Designing a nanobody against a RelE/StbE toxin

How does a binder cover a surface where oily and charged side chains lie side by side? Burying hydrocarbon is favorable, but a charge that loses its water needs a polar partner in return. This site on the RelE/StbE replicon stabilization toxin from Methanosarcinales poses that problem, with leucine, isoleucine and phenylalanine set among glutamates and lysines.

The target sequence is: MFEILFEKAALKFLSKLDTRNKQRILEAIEKLSEDPIPHDAKKIYGTREKLFRIRIGDFRVLYRIEYEEIIIIIVNIDSRKRVYREI

The starting nanobody is: QVQLQESGGGLVQPGGSLRLSCAASGFTFEGFWMYWVRQAPEKGLEWVSTIGPLGDTTYYKDSVKGRFTVSRDNAKNTLYLQMNSLKPEDAAQYYCARGPGPTTDADKLRYRGQGTQVTVSS

Predicted complex (target, then binder):
Amino acid sequence: MFEILFEKAALKFLSKLDTRNKQRILEAIEKLSEDPIPHDAKKIYGTREKLFRIRIGDFRVLYRIEYEEIIIIIVNIDSRKRVYREI
Amino acid sequence: QVQLQESGGGLVQPGGSLRLSCAASGFTFEGFWMYWVRQAPEKGLEWVSTIGPLGDTTYYKDSVKGRFTVSRDNAKNTLYLQMNSLKPEDAAQYYCARGPGPTTDADKLRYRGQGTQVTVSS
């Protein structure tokens, strides 16, 4: 079972969300601890690191997997309307 | 190396209070869900409380709700448990632990410290 570390960009986004959406996102992210690459995860190509993305409603979660430490690192969370502002 | 060091345990009378601390090092403390778990003699690990990375989301075992308060100071890499109205059934070795999310079972937590003993006796 993988542990989950939230990087600062993801924490900042979560701090601005209402309780219902925050809970929805956190529940979906927690499922990654048992299934790090779910069927609906999309692998992001063209980066040095192996990055993955999942969708939760209008939100997108960008993450990577550190297999040596057995940790999933949540790199960023945003809404679809804000994708063009970030990675 | 992940390191967790609990402190603040001791002997108290029923109804008394203790404040436990957990000093964390060797990892990015602010990014992880943190837990308090406890173990009485010849019993399994029992979940007590969970706190999210930002400190604004907390969960408690029903039997301690209203008496215990979990908190964290991310600037000091420290987790706290304020225990009020202590009862004999709260006596245990208390451990802080790092975990994957809000509802992980105590027996699935990979990292915990050596623990600090809480003894409740009249």

Residues are numbered sequentially along each chain, without an antibody numbering scheme. Every structure and outcome here is computed, and none is confirmed by experiment.

In the starting model, the binder's CDR1 loop lies against the target strand around Leu5 and Phe6. CDR2 reaches target Leu11, Ser15 and Lys22, while CDR3 meets target Met1, Glu3 and Glu30. Each design makes one replacement in the running best, initially this nanobody, and only improvements are carried forward.

Does T104S, in CDR3, leave predicted binding better or worse than that of the running best?

Prediction: Neither; binding looks about equal, and Thr104 stays. This binder threonine rests against target Met1. Serine keeps the hydroxyl and drops the methyl group, which suggests that the methyl matters little here, although the variant's pose is too uncertain to show its contacts.

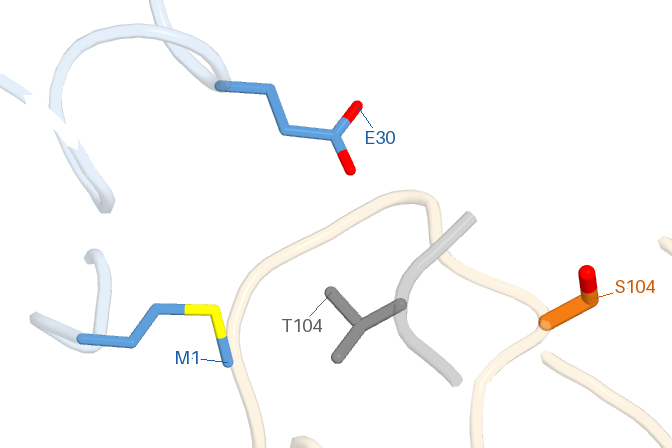
T104S is laid onto the earlier design's pose, with the old side chain in gray, the new one in orange and target Met1 and Glu30 in blue. These views use one predicted model apiece and draw its polar contacts as dashes; only those that persist from model to model count as bonds in the text.

Is the R98S variant, altered in CDR3, expected to bind more tightly than the running best?

Prediction: No, less tightly. Binder Arg98 forms a salt bridge with Glu3 on the target strand. The variant cannot be placed reliably, but a short, neutral serine cannot supply that charge pair, which is the likely cost.

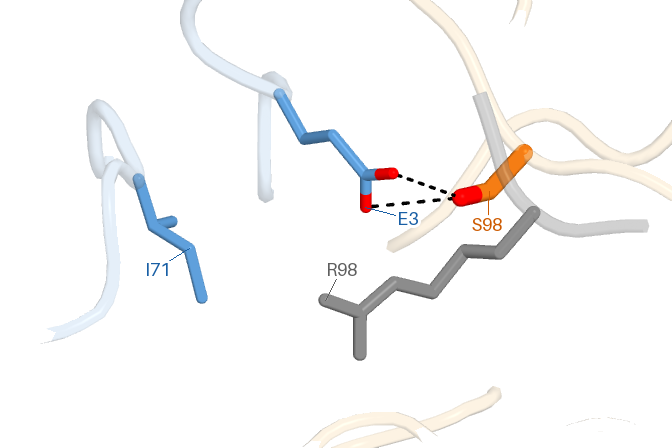
R98S is shown with target Glu3 and Ile71.

How would W33Y, in CDR1, change the binder's modelled engagement with the target?

Prediction: It strengthens engagement greatly, and this design becomes the running best. Binder Trp33 lies against target Leu26, whereas Tyr33 touches target Phe6 and Glu30 and hydrogen bonds to the latter. Elsewhere, the backbone of binder Gly101 gains a hydrogen bond to target Ser33, and binder Thr103 loses its bonds to target Glu30. The smaller ring may fit better between strand and helix.

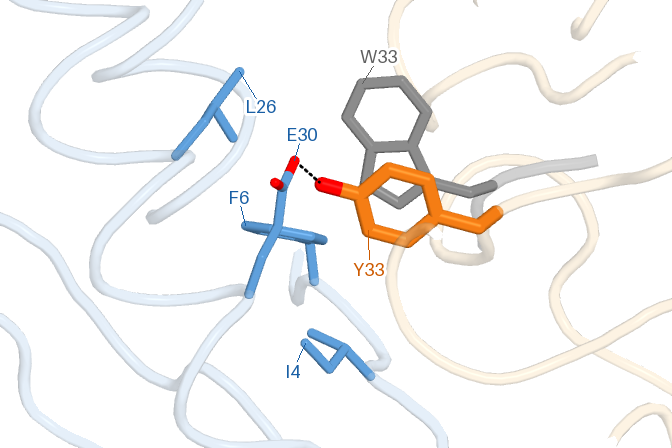
W33Y is shown with target Ile4, Phe6, Leu26 and Glu30.

Does P100E, in CDR3, make predicted binding better or worse?

Prediction: Far worse. Binder Pro100 sits against target Met1 and Glu3, and the glutamate variant has no dependable pose. The replacement removes proline's restraint on the loop and brings a negative charge near an acidic target residue. Either could be responsible.

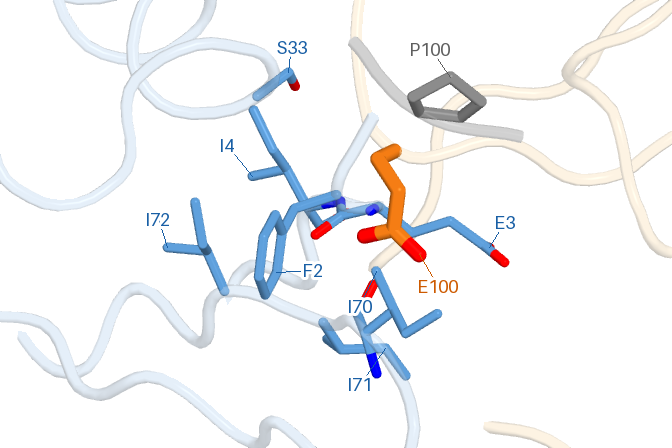
P100E is laid onto the earlier design's pose, among target residues including Glu3, Ile4 and Ser33.

Should the L54Y variant, altered in CDR2, bind more tightly in the model than the running best?

Prediction: No, much less tightly. Binder Leu54 nestles against Leu11, Leu14 and Ser15 of the target. Tyr54 keeps Leu11 and Ser15 but misses Leu14, and binder Phe32 loses touch with target Ile71. A broad, rigid ring may suit this helical surface poorly.

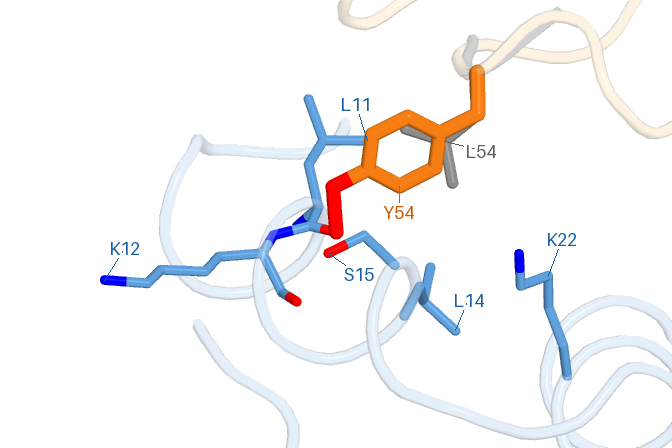
L54Y appears with target Leu11, Lys12, Leu14, Ser15 and Lys22.

What would G31Q, in CDR1, do to computed engagement?

Prediction: It strengthens engagement, and G31Q joins W33Y in the running best. Binder Gly31 hydrogen bonds to target Phe6, backbone to backbone. Gln31 preserves that link, adds a side-chain hydrogen bond to the Phe6 backbone and lies against target Leu5 and Phe6. Binder Tyr33 also picks up target Ile4. These gains apparently outweigh the losses, as binder Phe32 leaves target Ile4 and Ile71, and binder Pro100 leaves target Glu3.

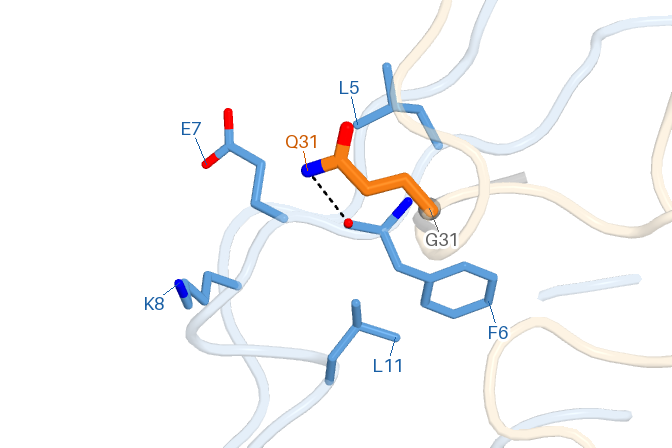
G31Q appears with target Leu5, Phe6, Glu7, Lys8 and Leu11.

With Gln31 in the binder, does Y33W leave predicted binding better or worse?

Prediction: Far worse. Binder Tyr33 now touches target Ile4, Phe6 and Glu30, with a hydrogen bond to the glutamate. Restoring tryptophan gives no trustworthy pose, but the result agrees with the earlier comparison and suggests that the double ring is too bulky here.

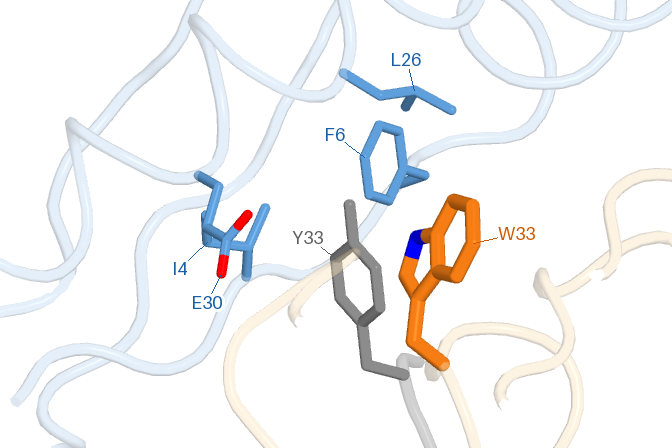
Y33W is drawn with target Ile4, Phe6, Leu26 and Glu30.

Is the L54Q variant expected to hold the target more tightly than the running best does?

Prediction: No, much less tightly. Like leucine, binder Gln54 touches target Leu11, Leu14 and Ser15, and it adds hydrogen bonds to target Lys22 and the Leu11 backbone. The contacts do not explain the loss. In general, a new hydrogen bond need not be a net gain, since both partners give up bonds to water.

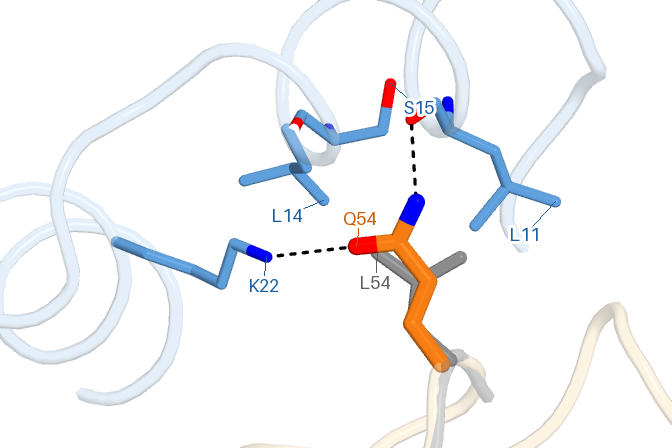
L54Q is drawn with target Leu11, Leu14, Ser15 and Lys22.

How would T103R, in CDR3, alter modelled engagement?

Prediction: It weakens engagement. Binder Thr103 leans on target Met1, while Arg103 finds no lasting partner. Binder Pro100 and Thr104 gain contacts at the start of the target chain, but binder Gly101 loses its bond to target Ser33, and binder Arg110 lets go of target Met1 and Ile70. The long side chain seems to rearrange the loop without contributing a contact itself.

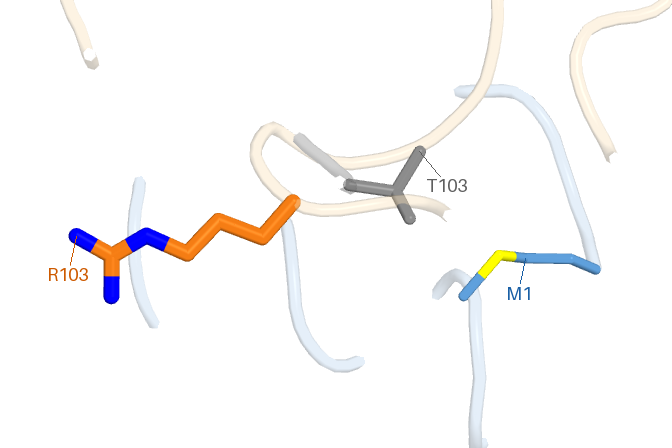
T103R is shown beside target Met1.

Is predicted binding better or worse with R98N?

Prediction: Far worse. The salt bridge from binder Arg98 to target Glu3 is again at stake, and the variant's placement is uncertain. Asparagine, like serine, is polar but lacks arginine's reach and charge, so polarity alone appears insufficient.

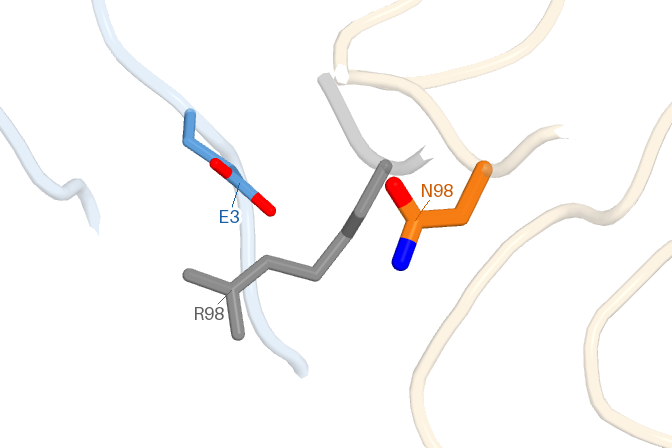
R98N is shown beside target Glu3.

Does the F32S variant, altered in CDR1, bind more tightly in the model?

Prediction: No, much less tightly. Binder Phe32 rests on Leu5 of the target strand. No reliable pose emerges for the variant, but a small, polar serine probably leaves that hydrophobic patch poorly covered.

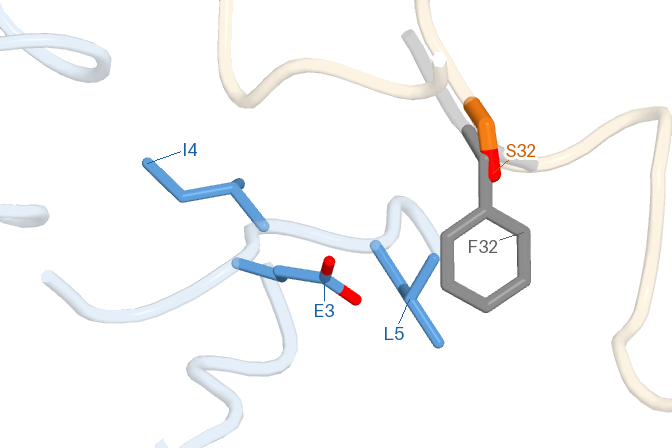
F32S appears with target Glu3, Ile4 and Leu5.

How would Y33F change computed engagement with the target?

Prediction: It strengthens engagement, and the running best now carries Gln31 and Phe33. Binder Tyr33 touches target Ile4, Phe6 and Glu30. Without the hydroxyl, Phe33 gives up the hydrogen bond to that glutamate and settles against target Phe6 and Leu26. Binder Phe32 regains target Ile4 and Ile71, and binder Pro100 also reaches Ile4.

Hydrogen bonds from binder Tyr59 to target Glu30 and from binder Gly101 to target Ser33 disappear, as does the contact of binder Thr103 with target Met1. Hydrophobic fit seems to count for more here, implying that tyrosine's advantage over tryptophan comes from ring size rather than its hydroxyl.

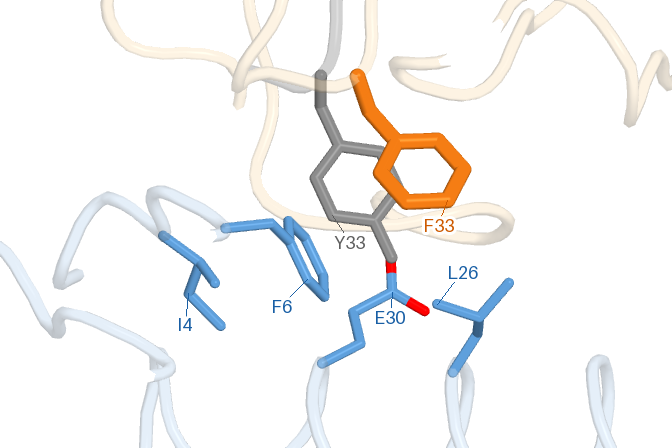
Y33F appears with target Ile4, Phe6, Leu26 and Glu30.

Does T104R leave predicted binding better or worse than that of the running best?

Prediction: Far worse. Binder Thr104 now touches target Met1 and hydrogen bonds to target Glu30 through both backbone and side chain. Arg104 only grazes that glutamate, and binder Pro100 loses target Ile4. An opposite charge is apparently no substitute for a small hydroxyl-bearing residue that fits.

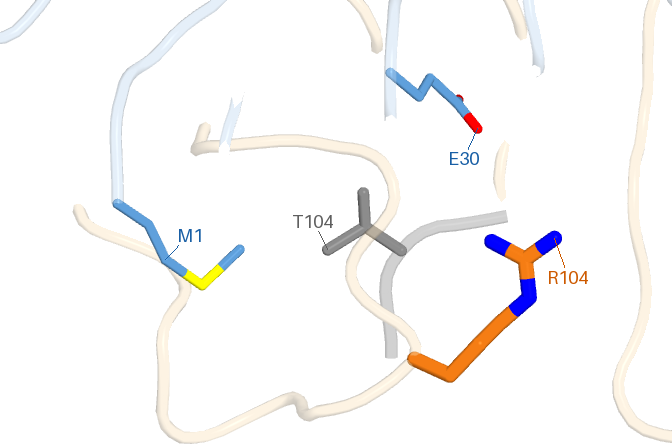
T104R is drawn with target Met1 and Glu30.

Is the F32I variant expected to bind more tightly than the running best?

Prediction: No, much less tightly. Binder Phe32 spans target Ile4, Leu5 and Ile71, whereas Ile32 merely brushes target Glu3, Ile4 and Leu5. Binder Thr104 also parts from target Met1. Together with the serine result, this suggests that the position needs the ring's size and flat shape as well as its oiliness.

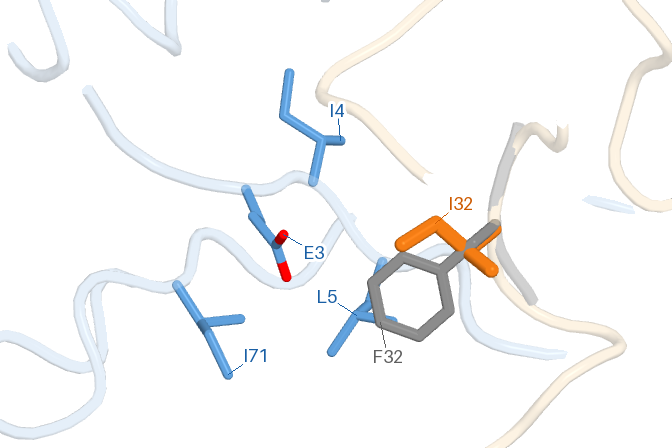
F32I is drawn with target Glu3, Ile4, Leu5 and Ile71.

What would T104K do to modelled engagement?

Prediction: It weakens engagement. Binder Lys104 gives up threonine's contacts with target Met1 and Glu30 and forms no stable ones of its own. Neighboring Thr103 also loses its hydrogen bonds to that glutamate. Binder Arg110 gains a salt bridge to target Glu3 and a bond to the backbone of target Glu69, seemingly too little to compensate. As with arginine, a long cation appears to fit poorly.

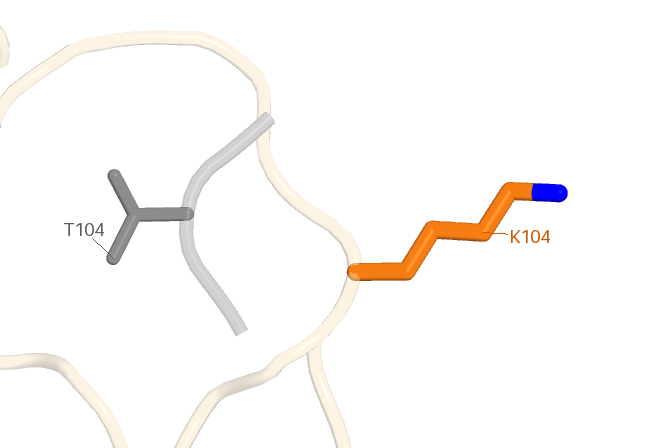
T104K is shown with the old binder laid onto the new pose and no target residue near enough to draw.

With Phe33 now in the binder, does L54Q make predicted binding better or worse?

Prediction: Neither; binding looks about equal, and Leu54 stays. The binder's leucine touches target Leu11 and Ser15, while Gln54 touches Leu11 and hydrogen bonds to its backbone. The same replacement is very costly alongside binder Tyr33, so its effect depends on the rest of the design, for reasons the contacts leave unclear.

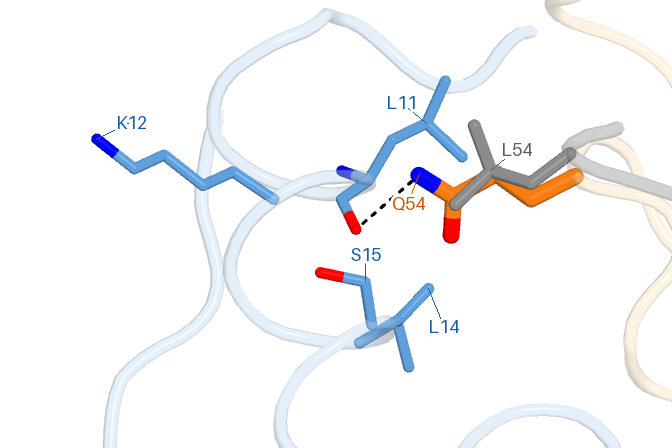
L54Q is shown with target Leu11, Lys12, Leu14 and Ser15.

The best design overall is G31Q/W33F relative to the start. It is predicted to bind far better than the starting nanobody, and its interface is modelled with confidence.

Its sequence is: QVQLQESGGGLVQPGGSLRLSCAASGFTFEQFFMYWVRQAPEKGLEWVSTIGPLGDTTYYKDSVKGRFTVSRDNAKNTLYLQMNSLKPEDAAQYYCARGPGPTTDADKLRYRGQGTQVTVSS

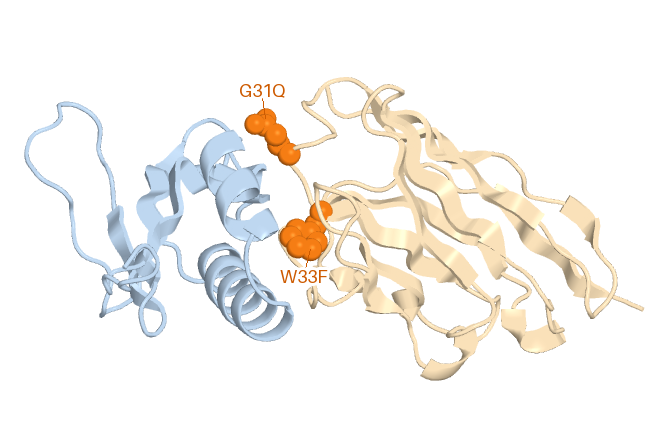
The whole final complex has the target in pale blue and the binder in pale orange, with the G31Q/W33F side chains as orange spheres.

What does this target want from a binder? In CDR1, the predictions favor Gln31 to hydrogen bond with the backbone of target Phe6, Phe32 to cover target Ile4, Leu5 and Ile71, and Phe33 to fit against target Phe6 and Leu26. In CDR2, they favor Leu54 against target Leu11 and Ser15, with glutamine tolerated in the final design. Binder Asp56 pairs with target Lys22, though no replacement tests its worth.

In CDR3, the predictions favor the long, positive Arg98 opposite target Glu3, proline at 100, and small hydroxyl-bearing residues at 103 and 104 to bond with target Glu30. They argue against tryptophan at binder position 33, serine or isoleucine at 32, tyrosine at 54, short neutral residues at 98 and glutamate at 100. They also disfavor long cations at 103 and 104, even with a target glutamate close by.